# A nanobody against cytidine deaminase, one trial at a time

The nanobody covers a patch of cytidine deaminase made of the N-terminal tail, the helix after it, a neighbouring strand and part of a second helix. The patch offers hydrophobic side chains, backbone hydrogen-bonding groups and several charges.

Target sequence: MLINDKVLLQMANDARKNAYCPYSKFPVGAALLCSDGAVFTGVNVENAVNGLSICAERTAIFKAISEGHHDFVKLAVSCASDACRPCGACRQVIFEHAPEIEILMGNPDGSFVRTTIRDLLPEAFERPG

Starting nanobody: QVQLQESGGGLVQAGGSLRLSCAASGTLYSLNVMGWYRQAPGKEREFVAAIYNDGSTNYADSVKGRFTISRDNAKNTVYLQMNSLKPEDTAVYYCAVLNYNPRRGKSDIYWGQGTQVTVSS

Folding the sequences together gives this model.
Amino acid sequence: MLINDKVLLQMANDARKNAYCPYSKFPVGAALLCSDGAVFTGVNVENAVNGLSICAERTAIFKAISEGHHDFVKLAVSCASDACRPCGACRQVIFEHAPEIEILMGNPDGSFVRTTIRDLLPEAFERPG
Amino acid sequence: QVQLQESGGGLVQAGGSLRLSCAASGTLYSLNVMGWYRQAPGKEREFVAAIYNDGSTNYADSVKGRFTISRDNAKNTVYLQMNSLKPEDTAVYYCAVLNYNPRRGKSDIYWGQGTQVTVSS
């Protein structure tokens, strides 16, 4: 594929400039690689009611789904923290749509820690049969 | 919109060399990736090489050490130097550009029409 891990993380980092985060002051960007090579980015979009805030990972996933993409290969997340981690709610949404996805947790210097959603959310909730 | 035009294909004997070129026209955003794919008869299109804005490169294992990708940013042109060619390298070679639009938060991939490379034994 044309996209490598470094460029995917760079897309996530560039995207975070568009974050709406007046409450946390903590911009997060995400870049979602689809199996056909398409990339969708997302940023956190906060609300005064915390439960209405949407994380970067969810905005990227929901954008991709709304445009008809369902096969996700890799997700990069960028923020000011080392090994930028999805929050628990985002881990559940990621698992719902891509239980085998690789996740790149970006460092501020442009390097990253590689993991999977299964490692980040062991024994994830699934609806019983 | 981005349009791509490949050139430089042809017939060459095994062990020989060819240089492919691909000129991109249209709007390229600052974050883009230029590269090459190839498709042999009866096979799926496969990745060959990519070059990024910072000059770093990525190659398929089957071409490492034999192929070299480069780009001229002033001309928006990507090159593929193919050395030590083998009959297995026979394929149509497609230029590809991934162009990331930061306003849309989406990438698009553009393809050339392809150029034939035939390596005779």

Numbering is sequential along each chain and follows no antibody scheme. All structures and effects on binding here are computed predictions, not laboratory measurements.

## 1. G35I

After G35I, predicted affinity for the target is far lower. Binder Gly35, in CDR1, only grazes target Leu2, and with isoleucine the nanobody has no reliable modelled position. There may be too little room here for a branched side chain.

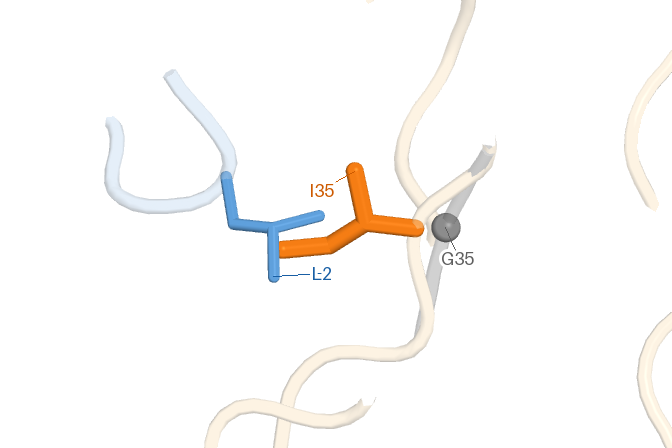
G35I is overlaid on the earlier pose near target Leu2, with the old residue gray, the new one orange and the target blue. Each close-up shows one of several predicted models, with close polar atoms joined by dashes; the description keeps to bonds found in a majority of the models.

## 2. L98W

The change is L98W, and the predicted hold on the target is much looser. In CDR3, binder Leu98 rests against target Ile3. Tryptophan also reaches target Leu2, Met11 and Val39 and hydrogen-bonds to the Gly37 backbone, while binder Leu31 loses target Gln10. Despite its extra contacts, the large ring probably disturbs the surrounding fit.

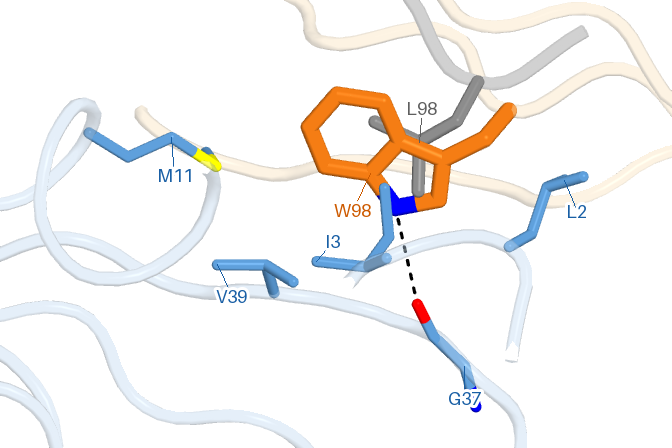
L98W is shown with target Leu2, Ile3, Met11, Gly37 and Val39.

## 3. K106L

Against the target, K106L makes for a worse predicted binder. Binder Lys106 lies against target Phe40 and forms a salt bridge with Glu67. Leucine keeps the hydrophobic contact but cannot pair with the glutamate, which likely explains the loss.

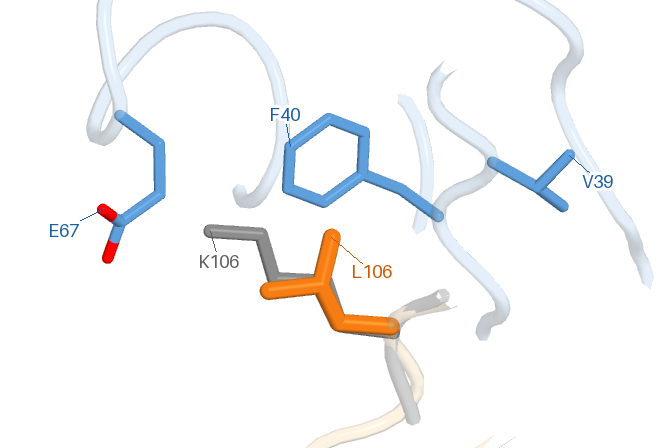
K106L is shown with target Val39, Phe40 and Glu67.

## 4. G105R

After G105R, computed affinity is lower. The backbone of binder Gly105 hydrogen-bonds to target Thr41, through both its backbone and its side chain. Arginine keeps only the backbone pairing and lies against target Lys63, while binder Leu31 loses target Gln10. Placing like charges together may be the cost.

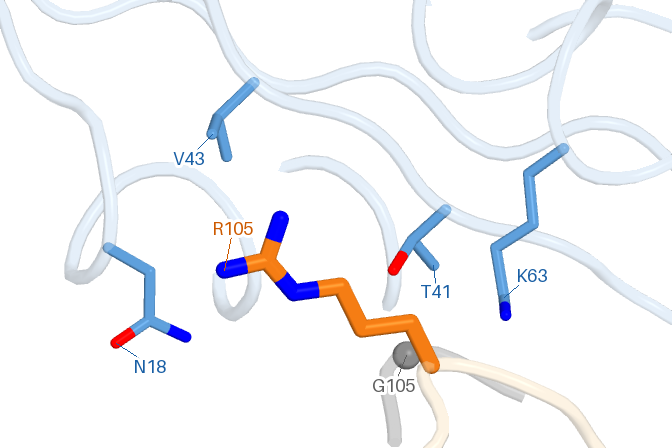
G105R is shown with target Asn18, Thr41, Val43 and Lys63.

## 5. N53I and L98T

With N53I and L98T together, the predicted hold is tighter. Binder position 53, in CDR2, has no lasting target contact before or after, and Thr98 touches target Ile3 as leucine does. Binder Leu31 gains target Asp14, while binder Ala50 eases away from target Leu2. These shifts do not clearly explain the gain, and neither substitution can be credited alone. Both are carried forward in the best design so far.

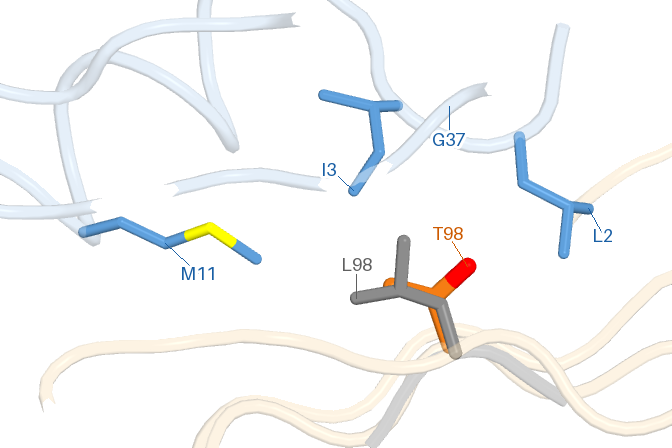
L98T is shown with target Leu2, Ile3, Met11 and Gly37.

## 6. S107V

S107V makes for a far worse predicted binder. Binder Ser107 pairs backbone to backbone with target Val39, and its hydroxyl bonds to that backbone too. Valine keeps the pairing and adds target Met11 but lacks the hydroxyl. Binder Thr98 gains target Leu2, yet hydrogen bonds from binder Tyr100 to target Thr41 and from binder Arg104 to target Lys63 disappear. Branching so close to the backbone may unsettle CDR3.

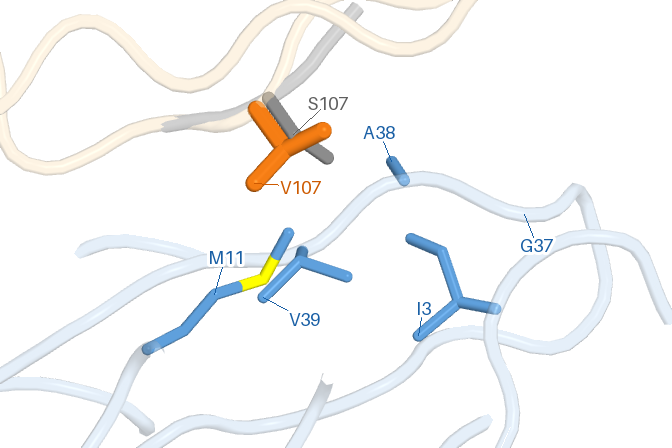
S107V is shown with target Ile3, Met11, Gly37, Ala38 and Val39.

## 7. A50Q

After A50Q, expected affinity is far lower. Binder Ala50, in CDR2, sits just within reach of target Leu2, and the glutamine variant cannot be placed with confidence. A longer, polar side chain plausibly crowds the hydrophobic surroundings of that leucine.

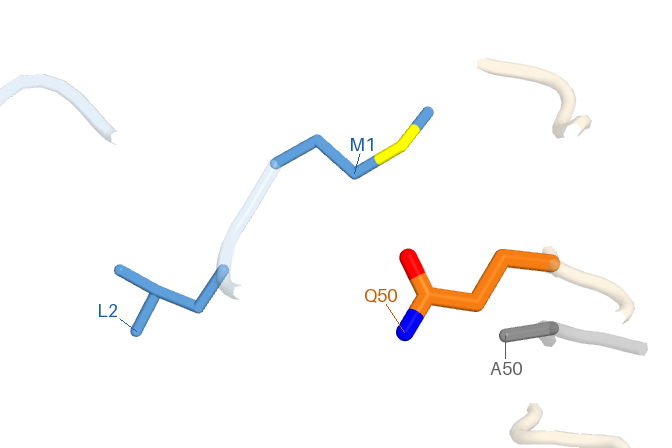
A50Q is shown with target Met1 and Leu2.

## 8. G105F

The change is G105F, and the modelled hold is tighter. Phenylalanine preserves the glycine's hydrogen bonds to target Thr41 and adds packing against target Asn18, Thr41, Val43 and Lys63. The site evidently has room for a side chain, and a neutral ring seems to suit it better than charged arginine. G105F joins the best design so far.

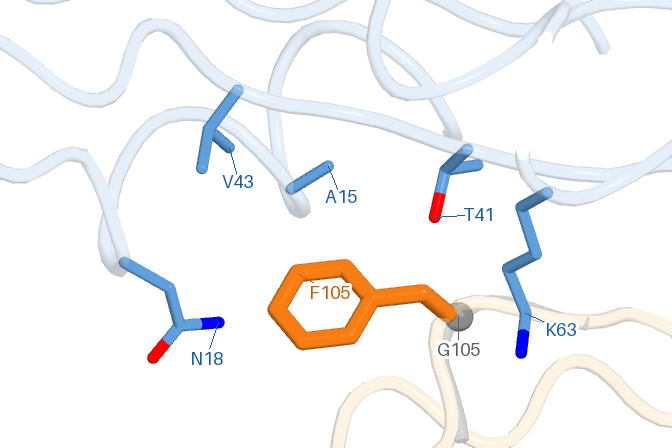
G105F is shown with target Ala15, Asn18, Thr41, Val43 and Lys63.

## 9. R104Y

Against the target, R104Y is predicted to make a much worse binder. The backbone of binder Arg104 hydrogen-bonds to target Lys63, which tyrosine merely brushes. Binder Ser107 also loses target Met11. Because the lost bond uses the backbone, the side chain may act indirectly, through the shape of the loop.

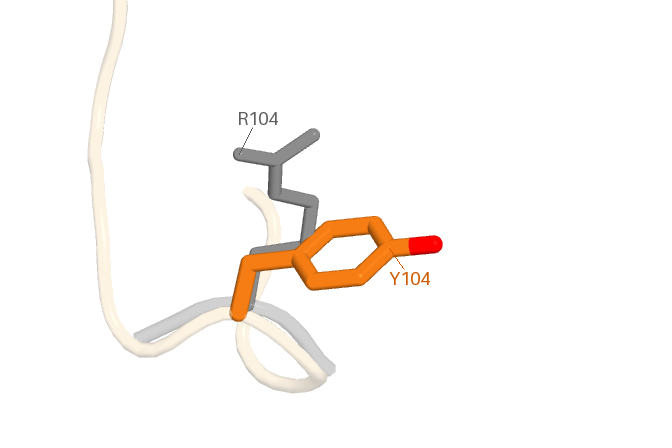
R104Y is shown with no target residue near enough to draw.

## 10. N58L

After N58L, predicted affinity is lower. Either residue at this CDR2 position makes only glancing contact with target Met1. Elsewhere, binder Ser107 gains a hydrogen bond to the target Val39 backbone and loses target Met11. The contacts offer no clear explanation.

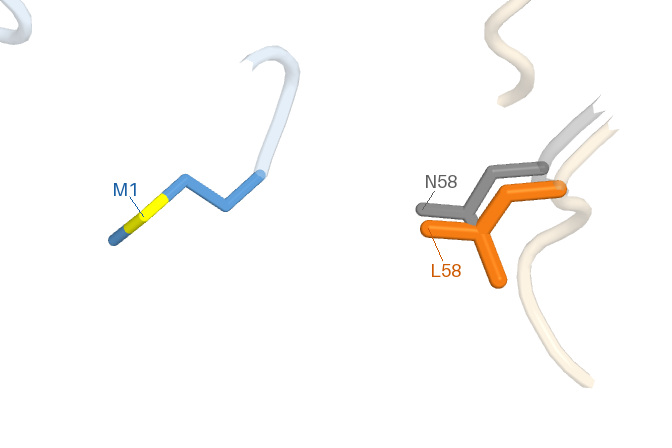
N58L is shown with target Met1.

## 11. D54S and Y100R

With D54S and Y100R, the computed hold is far looser. In the best design so far, binder Asp54 forms a salt bridge with target Lys6, while binder Tyr100 lies against target Met11, Asp14 and Thr41 and hydrogen-bonds to Thr41. The variant yields no dependable complex. Losing the charge pair, the ring or both could be responsible.

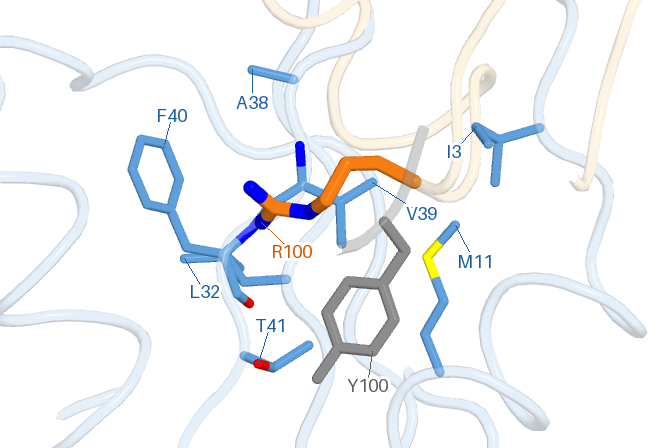
Y100R is overlaid on the earlier pose, near target residues including Met11, Val39, Phe40 and Thr41.

## 12. S107A

S107A makes for a better predicted binder. Alanine keeps the serine's contacts with target Met11 and Val39, including the backbone pairing. By this stage the serine hydroxyl has no steady bond to the target, so removing it may avoid burying an unpaired polar group, without adding valine's branch. The unchanged contacts cannot confirm this. S107A is carried forward.

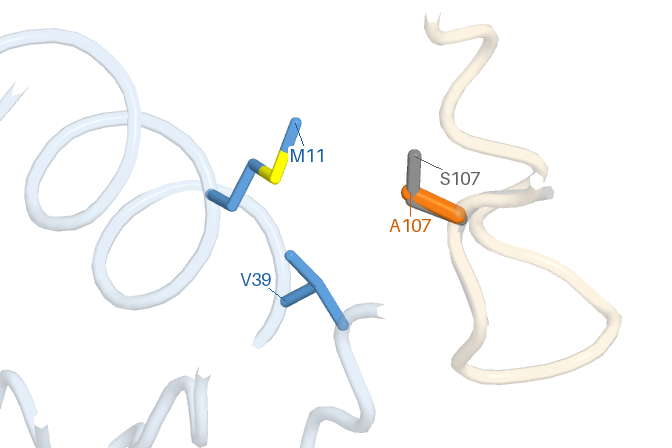
S107A is shown with target Met11 and Val39.

## 13. Y100L and F105L

After Y100L and F105L, modelled affinity is much lower. Binder Tyr100 and Phe105 both bridge the target's first helix and the strand carrying Thr41. With two leucines, no convincing binding arrangement emerges. Hydrophobicity alone apparently cannot replace both rings, though the two effects cannot be separated.

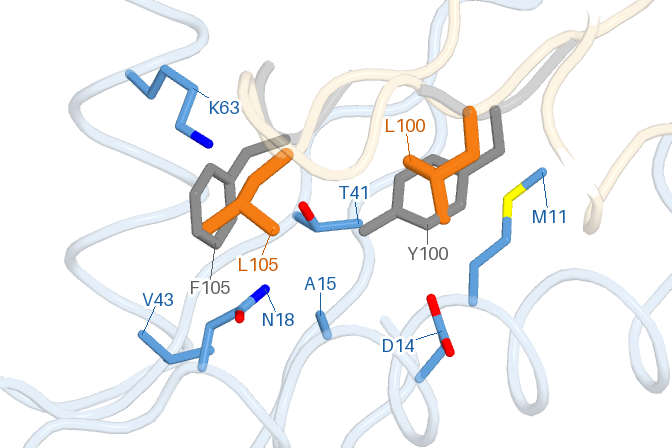
Y100L and F105L are shown with target Met11, Asp14, Asn18, Thr41, Val43 and Lys63.

## 14. Y100V

The change is Y100V, and the expected hold is far looser. Valine has neither the tyrosine's reach across target Met11 and Asp14 nor a hydroxyl for target Thr41, and the nanobody's placement becomes uncertain. This single substitution suggests that binder Tyr100 matters in itself.

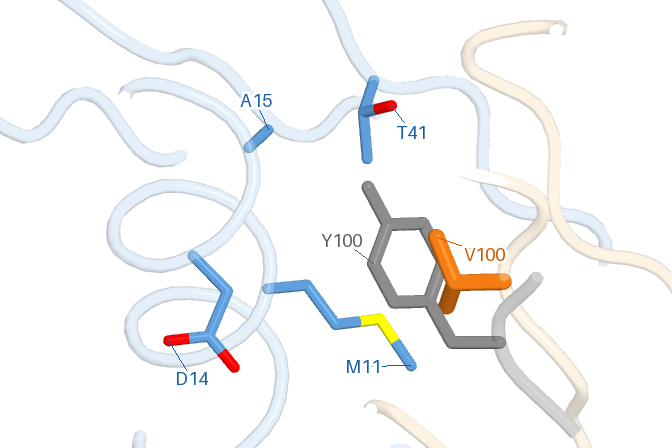
Y100V is shown with target Met11, Asp14, Ala15 and Thr41.

## 15. A107F

Against the target, A107F makes for a worse predicted binder. Phenylalanine keeps the alanine's contacts and reaches target Thr41. Binder Phe105 gains a backbone hydrogen bond to target Lys63, and binder Ile109 meets target Gly37. However, binder Tyr100 loses target Met11, Asp14 and its hydrogen bond to Thr41. The new ring appears to displace a more valuable neighbour.

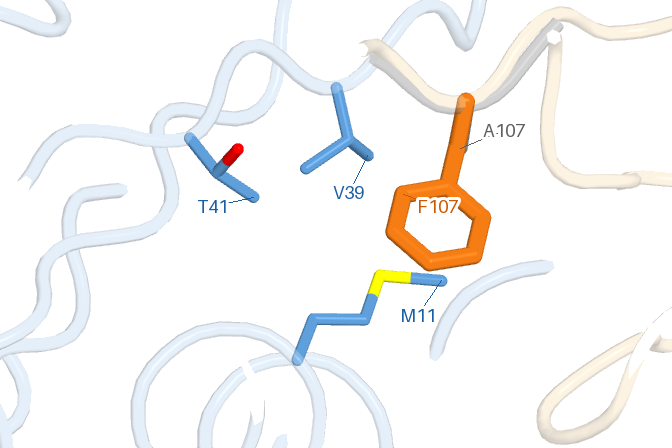
A107F is shown with target Met11, Val39 and Thr41.

## 16. L31S and Y52M

After L31S and Y52M, predicted affinity is far lower. Binder Leu31 covers target Gln10, Met11 and Asp14, whereas serine only skims Asp14. At binder position 52, methionine keeps target Val7 but loses Asn4 and the hydrogen bond to the Leu2 backbone. CDR3 contacts also rearrange, with binder Arg104 releasing target Lys63. Thinner coverage of the tail and helix is a likely cause, but the share of each substitution is unknown.

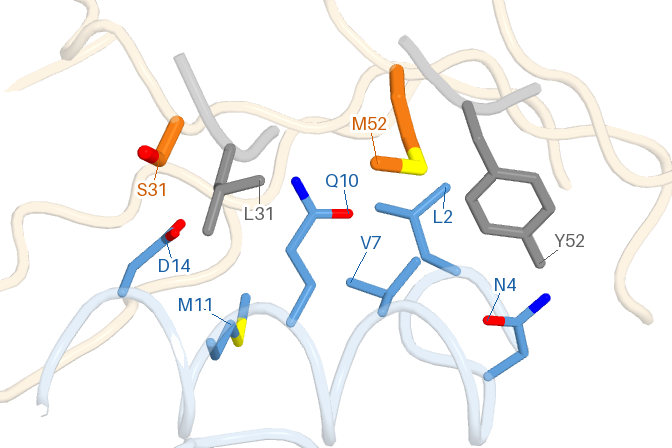
L31S and Y52M are shown with target Leu2, Asn4, Val7, Gln10, Met11 and Asp14.

## The final design

The best design overall comes from trial 12. It carries N53I, L98T, G105F and S107A, has a confidently modelled interface and is predicted to bind far better than the starting nanobody.

Final sequence: QVQLQESGGGLVQAGGSLRLSCAASGTLYSLNVMGWYRQAPGKEREFVAAIYIDGSTNYADSVKGRFTISRDNAKNTVYLQMNSLKPEDTAVYYCAVTNYNPRRFKADIYWGQGTQVTVSS

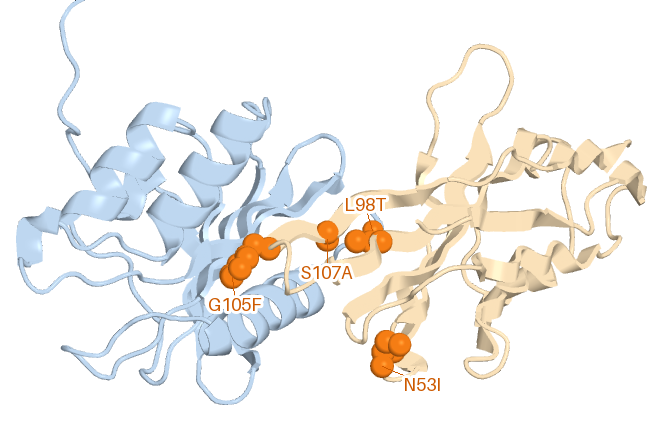
The final complex shows the target in pale blue and the binder in pale orange, with side chains that differ from the start as orange spheres.

## What this target wants from a binder

The predictions favor a CDR3 whose backbone pairs with target Val39 and Thr41. Along that loop they favor tyrosine at 100, arginine at 104, phenylalanine at 105, lysine at 106 to meet target Glu67, and a small alanine at 107.

Target Leu2 rests against binder Val33, Tyr37 and Phe47, none of which is varied here. Nearby, the predictions favor small binder residues at 35 and 50 and a modest one at 98, although Thr98 is tested only alongside Ile53. Over the target's tail and first helix, they favor keeping the binder's hydrophobic Leu31, hydrogen-bonding Tyr52 and acidic Asp54, each tested only in a paired substitution.

They disfavor bulk near target Leu2, arginine at binder position 105, valine or phenylalanine at 107, leucine at 58 and removal of the Tyr100 ring. Added contacts seem to help only when the existing packing and hydrogen bonds largely survive.